Researcher: The target is a CYTH domain-containing protein.

Target sequence: MSQQLERERTFLAKELPQEIKTTKPTRIVDIYIPDTPAHSHLRLRQNGKTYEITKKTSVAAGDASEHIEQTIPLTEEEFAALSHCSAKRVAKDRYRVVIDGTLAEIDIFIEDLAGLVLIDFEFDTEAEKNNFTPPSVALADVTQENFIAGGLLAGKTYSAIAPELARFCYKKLS

Starting minibinder: MDELLDRVANVLVRMIDEFDLDEDELYEIIKNLIEKNFSDSGGDADELFKRLLEKLRKKREEDMAR

A model of the two together, with the target as the first chain:
Amino acid sequence: MSQQLERERTFLAKELPQEIKTTKPTRIVDIYIPDTPAHSHLRLRQNGKTYEITKKTSVAAGDASEHIEQTIPLTEEEFAALSHCSAKRVAKDRYRVVIDGTLAEIDIFIEDLAGLVLIDFEFDTEAEKNNFTPPSVALADVTQENFIAGGLLAGKTYSAIAPELARFCYKKLS
Amino acid sequence: MDELLDRVANVLVRMIDEFDLDEDELYEIIKNLIEKNFSDSGGDADELFKRLLEKLRKKREEDMAR
């Protein structure tokens, strides 16, 4: 098992960053457990050719920008055995690129959430996180928006979240 | 089915140890797994619960013996 403190900020994308044109994505398939309307904090993940299950725990109540992640690696067979436990599924292609000197993860959602593109930035310190100025391809900071959390997003369609996206004048991408 | 339950039990043992799951959390996970795979069992959910719990108990005992 590994344990990591994650400091990140998440943005809706205004447009697809040009930097993805020269990189290959990793296909990510997430299944969130338990299968309920509430926020699910266990994530079963296929990450390209690796498999894992992660428990996410908030560091401070009300702040979604920092989490402790505890991860257990799984075999493909173990992942397959658990994959039917929940219909809370989300799939995406993740590009790792550098934008304005900062490493970004560009998540282009596929399947039922096609049209959603998120940009995640990770930070080594709280100061870097708080002082970060997003690049022009970022439309709006949605870090603290509950509807965008993977455990609440999984299992939904683009049309189900479109009213929330409209609050930010988001334009469907892809 | 028995191979499926054995693989599930292997993961659950590690989750209990590494995620500090309590009995209520474990029960909800097991309940969810049984409900989602219930169609294949023909409605014998109690038997599947018993089989999975027994596999968990045995794997926990094996881990403690190490």

Modeller: All structures and binding outcomes here are computed, not measured.

Researcher: The first step makes two substitutions in the binder, R7I in helix 1 and F49K in helix 3. What happens?

Modeller: It ranks about the same, so the starting design remains the running best. R7 rests against the target's E77 and A81, and isoleucine against E77 and E78, suggesting that a positive charge is dispensable here. Position 49 has no lasting target contact either way.

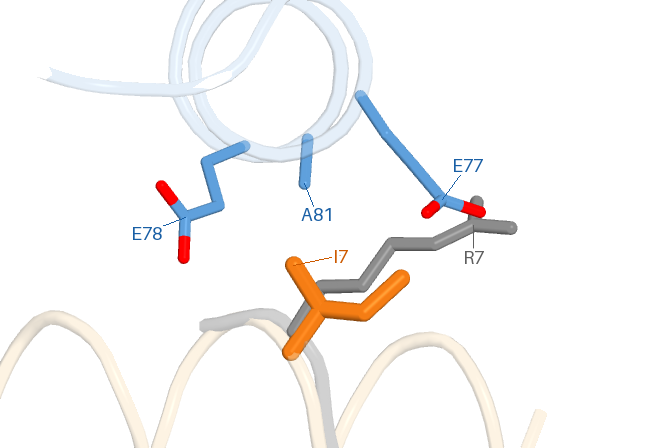
R7I near target E77, E78 and A81, with the old side chain gray, the new one orange and target residues blue. Here and below, any dashes link polar atoms that lie close in one sampled model; the description keeps to bonds found in a majority of the models.

Researcher: What about L21S in the loop and L33E in helix 2?

Modeller: The pair is predicted to weaken binding. L33 lies against the target's L82 and C85. Glutamate loses L82 and, although it hydrogen-bonds to the backbone of target D35, brings two negative charges together. That may outweigh S21's new hydrogen bond to target K55.

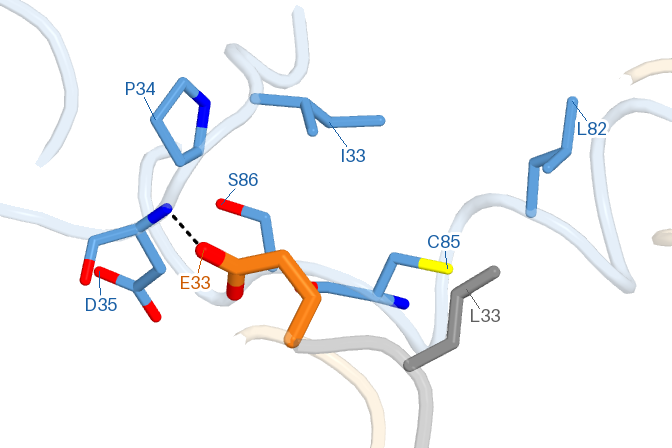
L33E with target residues including D35, L82 and C85.

Researcher: And E18V in helix 1 with N32Q in helix 2?

Modeller: This ranks better and becomes the running best. V18 keeps glutamate's contacts with the target's M1 and I72, greasy neighbours that may suit valine, and its backbone hydrogen bond to target Q70. N32 only grazes the target, whereas the longer glutamine reaches P34 and D35 and hydrogen-bonds to the D35 backbone. Either substitution could be responsible.

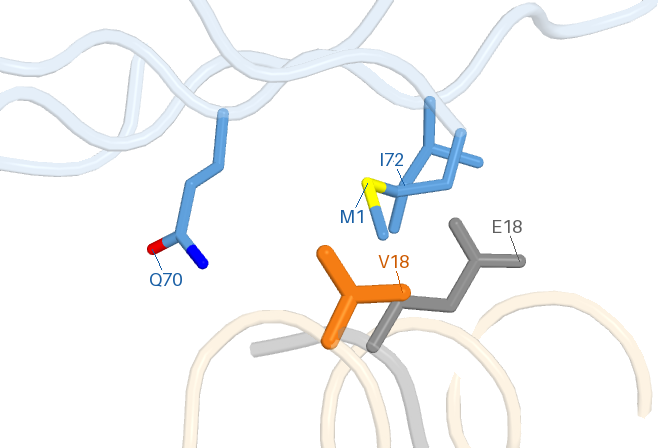
E18V beside target M1, Q70 and I72.

Researcher: On that design, how do V8F, R14T and Q32F fare?

Modeller: They rank far worse, and the binder cannot be placed reliably. In the running best, V8 only brushes the target, but R14, also in helix 1, leans on the target's I72, hydrogen-bonds to its P73 backbone and forms a salt bridge with its E78. Threonine lacks that reach and charge, and phenylalanine lacks Q32's amide. Either loss might contribute.

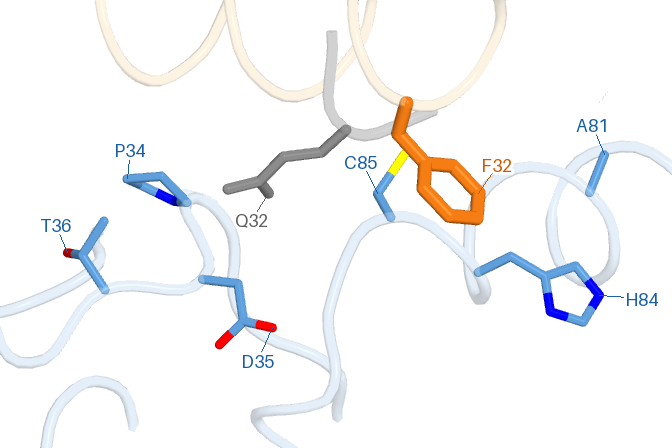
Q32F with target residues including P34, D35 and C85.

Researcher: What do K50E and R51D in helix 3 do?

Modeller: Predicted binding is essentially unchanged, and they are not kept. Neither position engages the target steadily before or after, which probably explains why reversing the charges matters so little.

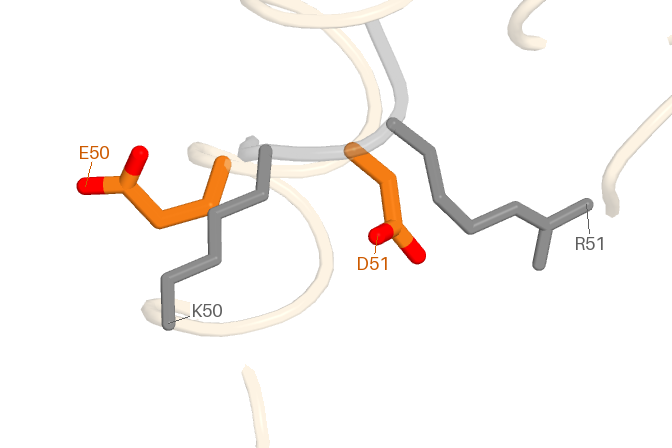
K50E and R51D, with no target residue close enough to draw.

Researcher: How about R14S, L33F and, in the loop, F19D?

Modeller: That is a far poorer predicted binder, with no dependable bound structure. F19 nestles among the target's L42, I53, T54, K55, Q70 and I72. A charged aspartate seems ill suited to this partly hydrophobic patch, but R14's salt bridge goes too and position 33 grows, so the cause is uncertain.

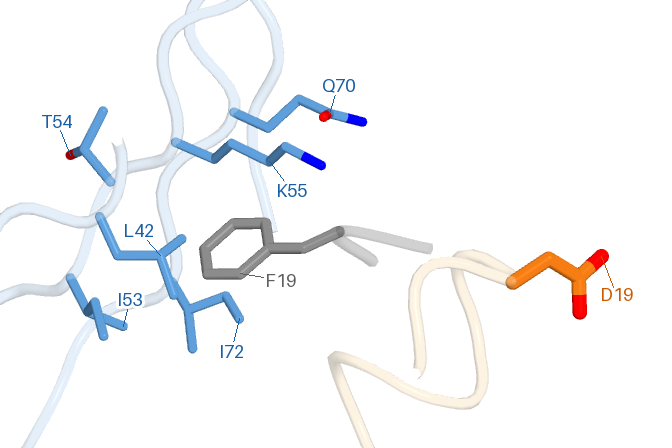
F19D laid onto the earlier pose, with target L42, I53, T54, K55, Q70 and I72.

Researcher: And F19N with E28M and L33W in helix 2?

Modeller: The variant is predicted to bind far more weakly, and its placement is unresolved. R14 is present, so it does not appear sufficient alone. Asparagine cannot offer F19's broad nonpolar face, and tryptophan might crowd the target's L82 and C85. The effect of replacing E28, which touches target P34, is unclear.

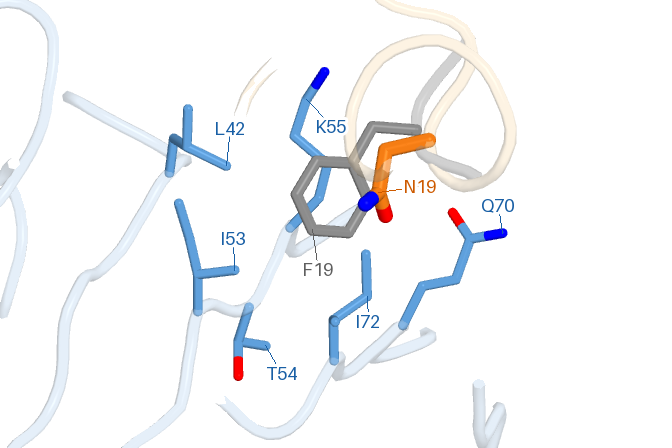
F19N among target L42, I53, T54, K55, Q70 and I72.

Researcher: What follows from R14N, F19T and K36F?

Modeller: The result is far inferior by the score, again without a trustworthy complex. Small polar residues replace two large interface side chains, and phenylalanine cannot make the salt bridge from K36, in helix 2, to target D35. Their effects cannot be separated.

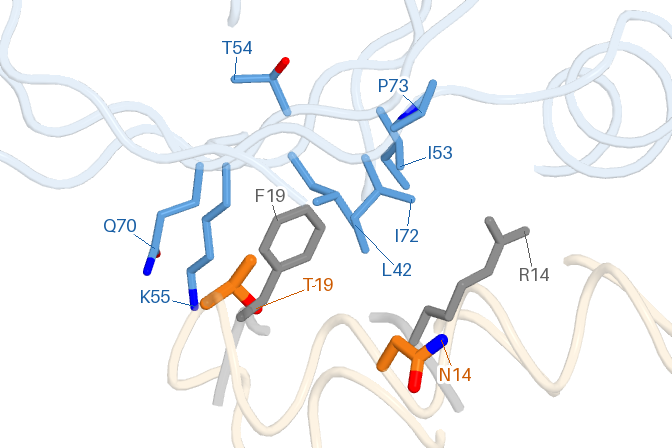
F19T and R14N with target residues including L42, I53, I72 and P73.

Researcher: What does R14G with F19L give?

Modeller: It ranks far worse. Glycine gives up R14's links to the target's P73 and E78 and scarcely meets I72. Leucine keeps the target's K55 and Q70 but loses L42, I53, T54 and I72. Hydrophobicity alone may therefore be insufficient at position 19, though glycine could also destabilize helix 1.

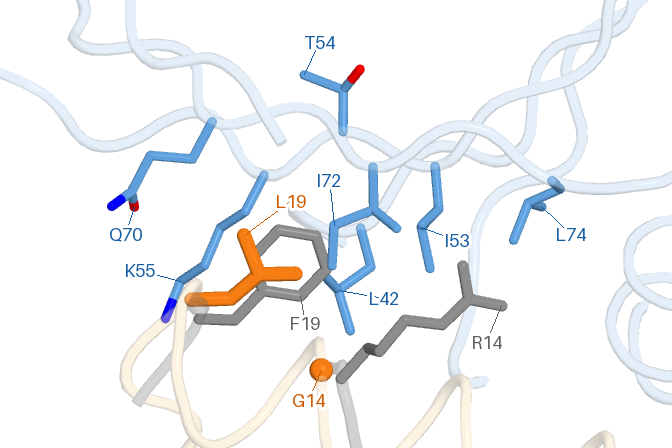
F19L and R14G with target residues including I53, K55, Q70 and I72.

Researcher: And M15Q in helix 1, together with L21V and Q32V?

Modeller: These are predicted to weaken binding greatly, leaving no reliable arrangement to inspect. M15 sits against the target's I53, where a polar amide is plausibly unwelcome. Valine also removes Q32's hydrogen-bonding side chain, while L21 has only a glancing contact with target L42 to lose.

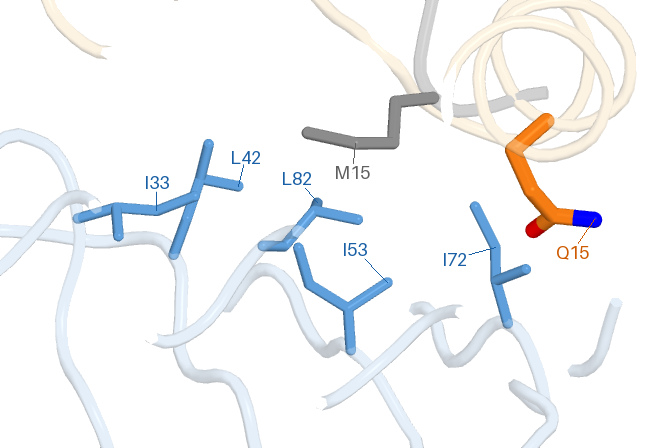
M15Q laid onto the earlier pose, with target I33, L42, I53, I72 and L82.

Researcher: How do N37K in helix 2 and R57E in helix 3 compare?

Modeller: They come out about level with the running best, which stays. Lysine keeps N37's contact with the target's H84 but drops its hydrogen bond to the A81 backbone, apparently at little cost. Position 57 stays out of the interface.

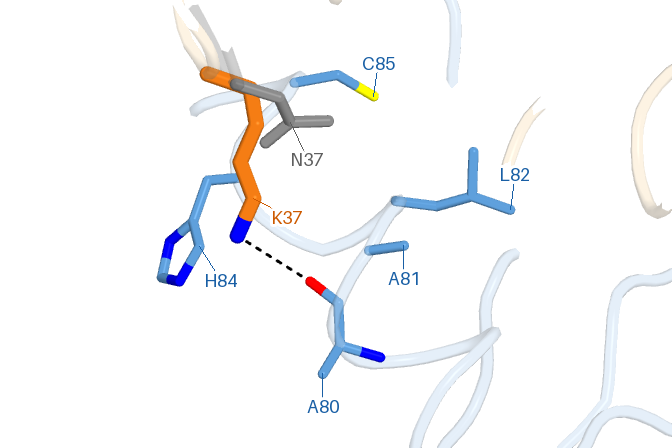
N37K near target A80, A81, L82, H84 and C85.

Researcher: What about R14I with F19Q?

Modeller: Predicted binding is much weaker, and the binder shifts on the target. I14 touches the target's M1 and I72 but makes neither of arginine's polar links, and Q19 finds no steady partner. The binder's V11 also loses target E78 and L82, so the disruption seems to spread along helix 1.

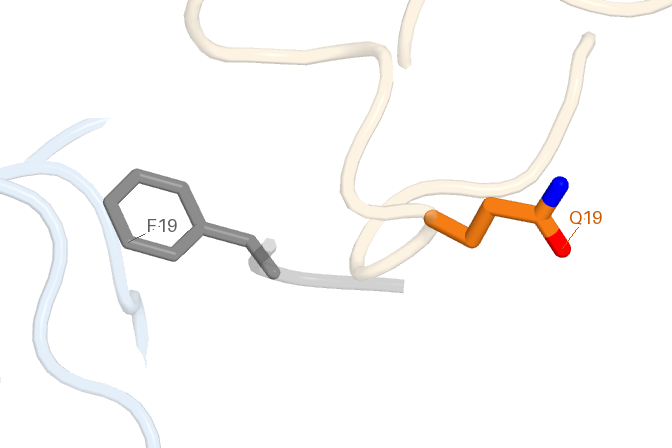
F19Q, with the old binder laid onto the new pose and no target residue close enough to draw.

Researcher: And Q32H with K36N?

Modeller: This step is inferior by the score. H32 still touches the target's D35 but loses the backbone hydrogen bond and the P34 contact. N36 retains target C85 without the salt bridge to D35. Together they probably loosen helix 2's hold on that target loop.

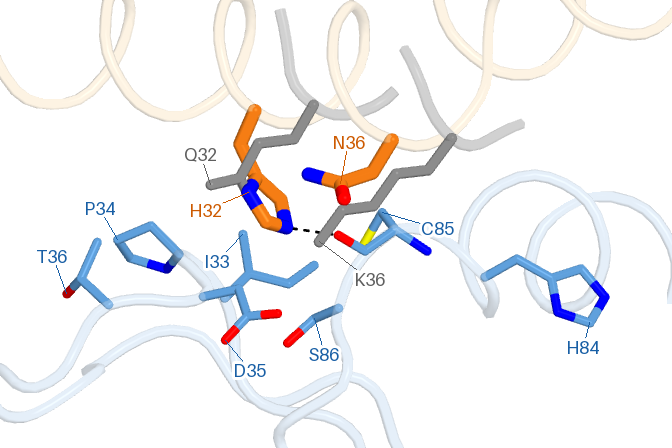
Q32H and K36N with target residues including P34, D35 and C85.

Researcher: What happens with M15L, L33M and N37L?

Modeller: They make a far poorer predicted binder. L15 still meets the target's I53, M33 trades target L82 for I33, and L37 loses the hydrogen bond to target A81. The binder's Q32 also lets go of D35. Helix 2 may be seated less well, but these modest changes do not fully explain so large a drop.

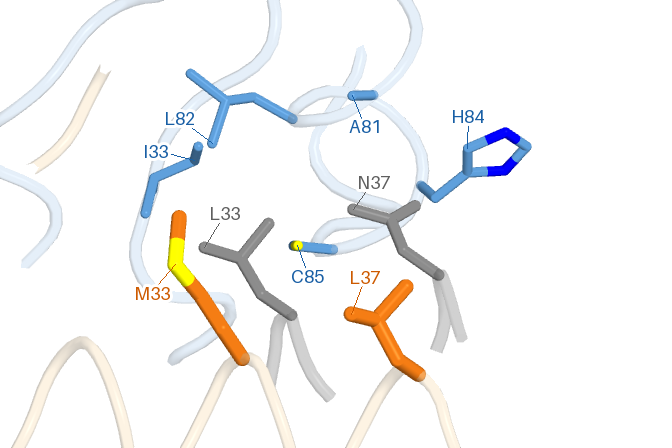
L33M and N37L with target I33, A81, L82, H84 and C85.

Researcher: How about L4Y in helix 1, with N37K and S39A in helix 2?

Modeller: This design is predicted to bind more tightly, and all three substitutions enter the running best. L4 hardly reaches the target's A81, whereas tyrosine lies against A81 and H84, hydrogen-bonding to the A81 backbone and to H84. K37 keeps position 37's H84 contact, and position 39 has no steady contact. Since N37K made little difference alongside R57E, tyrosine is a plausible source of the gain, though it is never tested alone. The gain comes despite K36 losing its salt bridge to target D35.

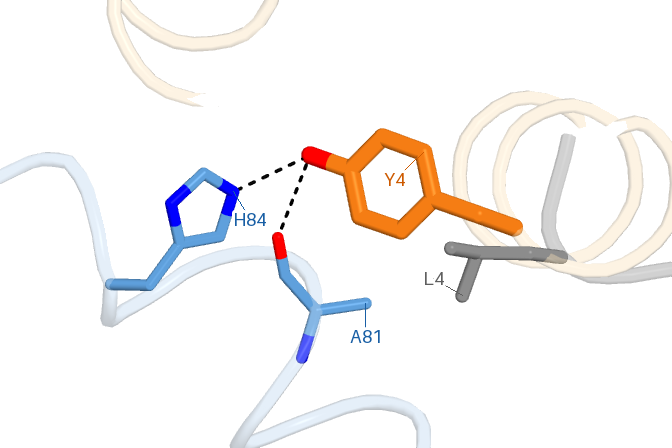
L4Y beside target A81 and H84.

Researcher: From there, what do V8L and V11Y in helix 1 do?

Modeller: They rank far worse, with no credible placement, and are dropped. V11 fits against the target's L74, E78 and L82, where tyrosine may be too bulky. Enlarging V8, which skims target A81 and L82, could add to the crowding.

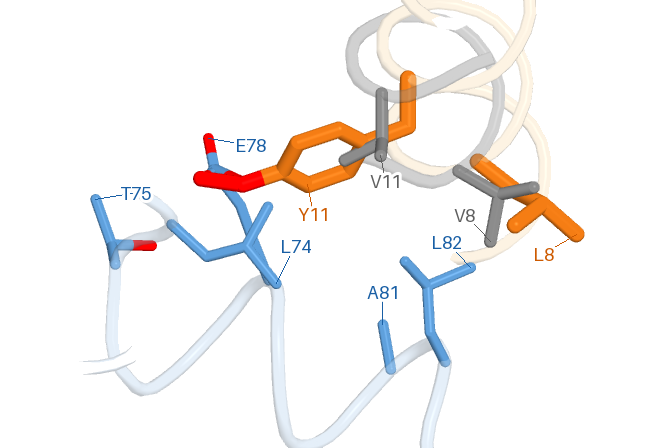
V11Y and V8L with target L74, T75, E78, A81 and L82.

Researcher: Which design is best overall?

Modeller: The one carrying L4Y, E18V, N32Q, N37K and S39A. It ranks far better than the start, and its interface is confidently predicted.

Final sequence: MDEYLDRVANVLVRMIDVFDLDEDELYEIIKQLIEKKFADSGGDADELFKRLLEKLRKKREEDMAR

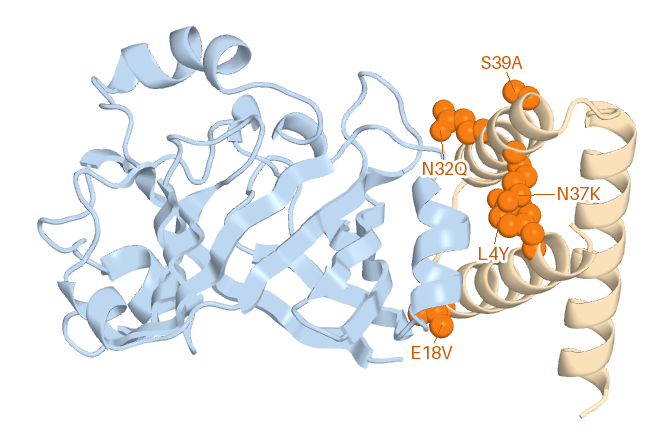
The final complex, with the target pale blue, the binder pale orange and side chains that differ from the start as orange spheres.

Researcher: So what does this target want from a binder?

Modeller: The predictions favor an aromatic F19 spanning the target's L42, I53 and I72, and a long, positive R14 reaching its P73 backbone and E78. Nearby, they favor nonpolar binder residues: a compact V11, plus M15 and V18. Helix 2 does best with L33 against target L82 and C85, and with Q32 bonding to the target's D35 backbone. Y4 adds a hydrogen-bonding ring at target A81 and H84.

They disfavor variants that shrink binder positions 14 and 19, put polar residues at 15 or 19, add bulk at 11, or place an acid at 33 near target D35. The changes tried at position 7 and in helix 3 make little difference. Because every step combines substitutions, these single-position preferences remain inferences.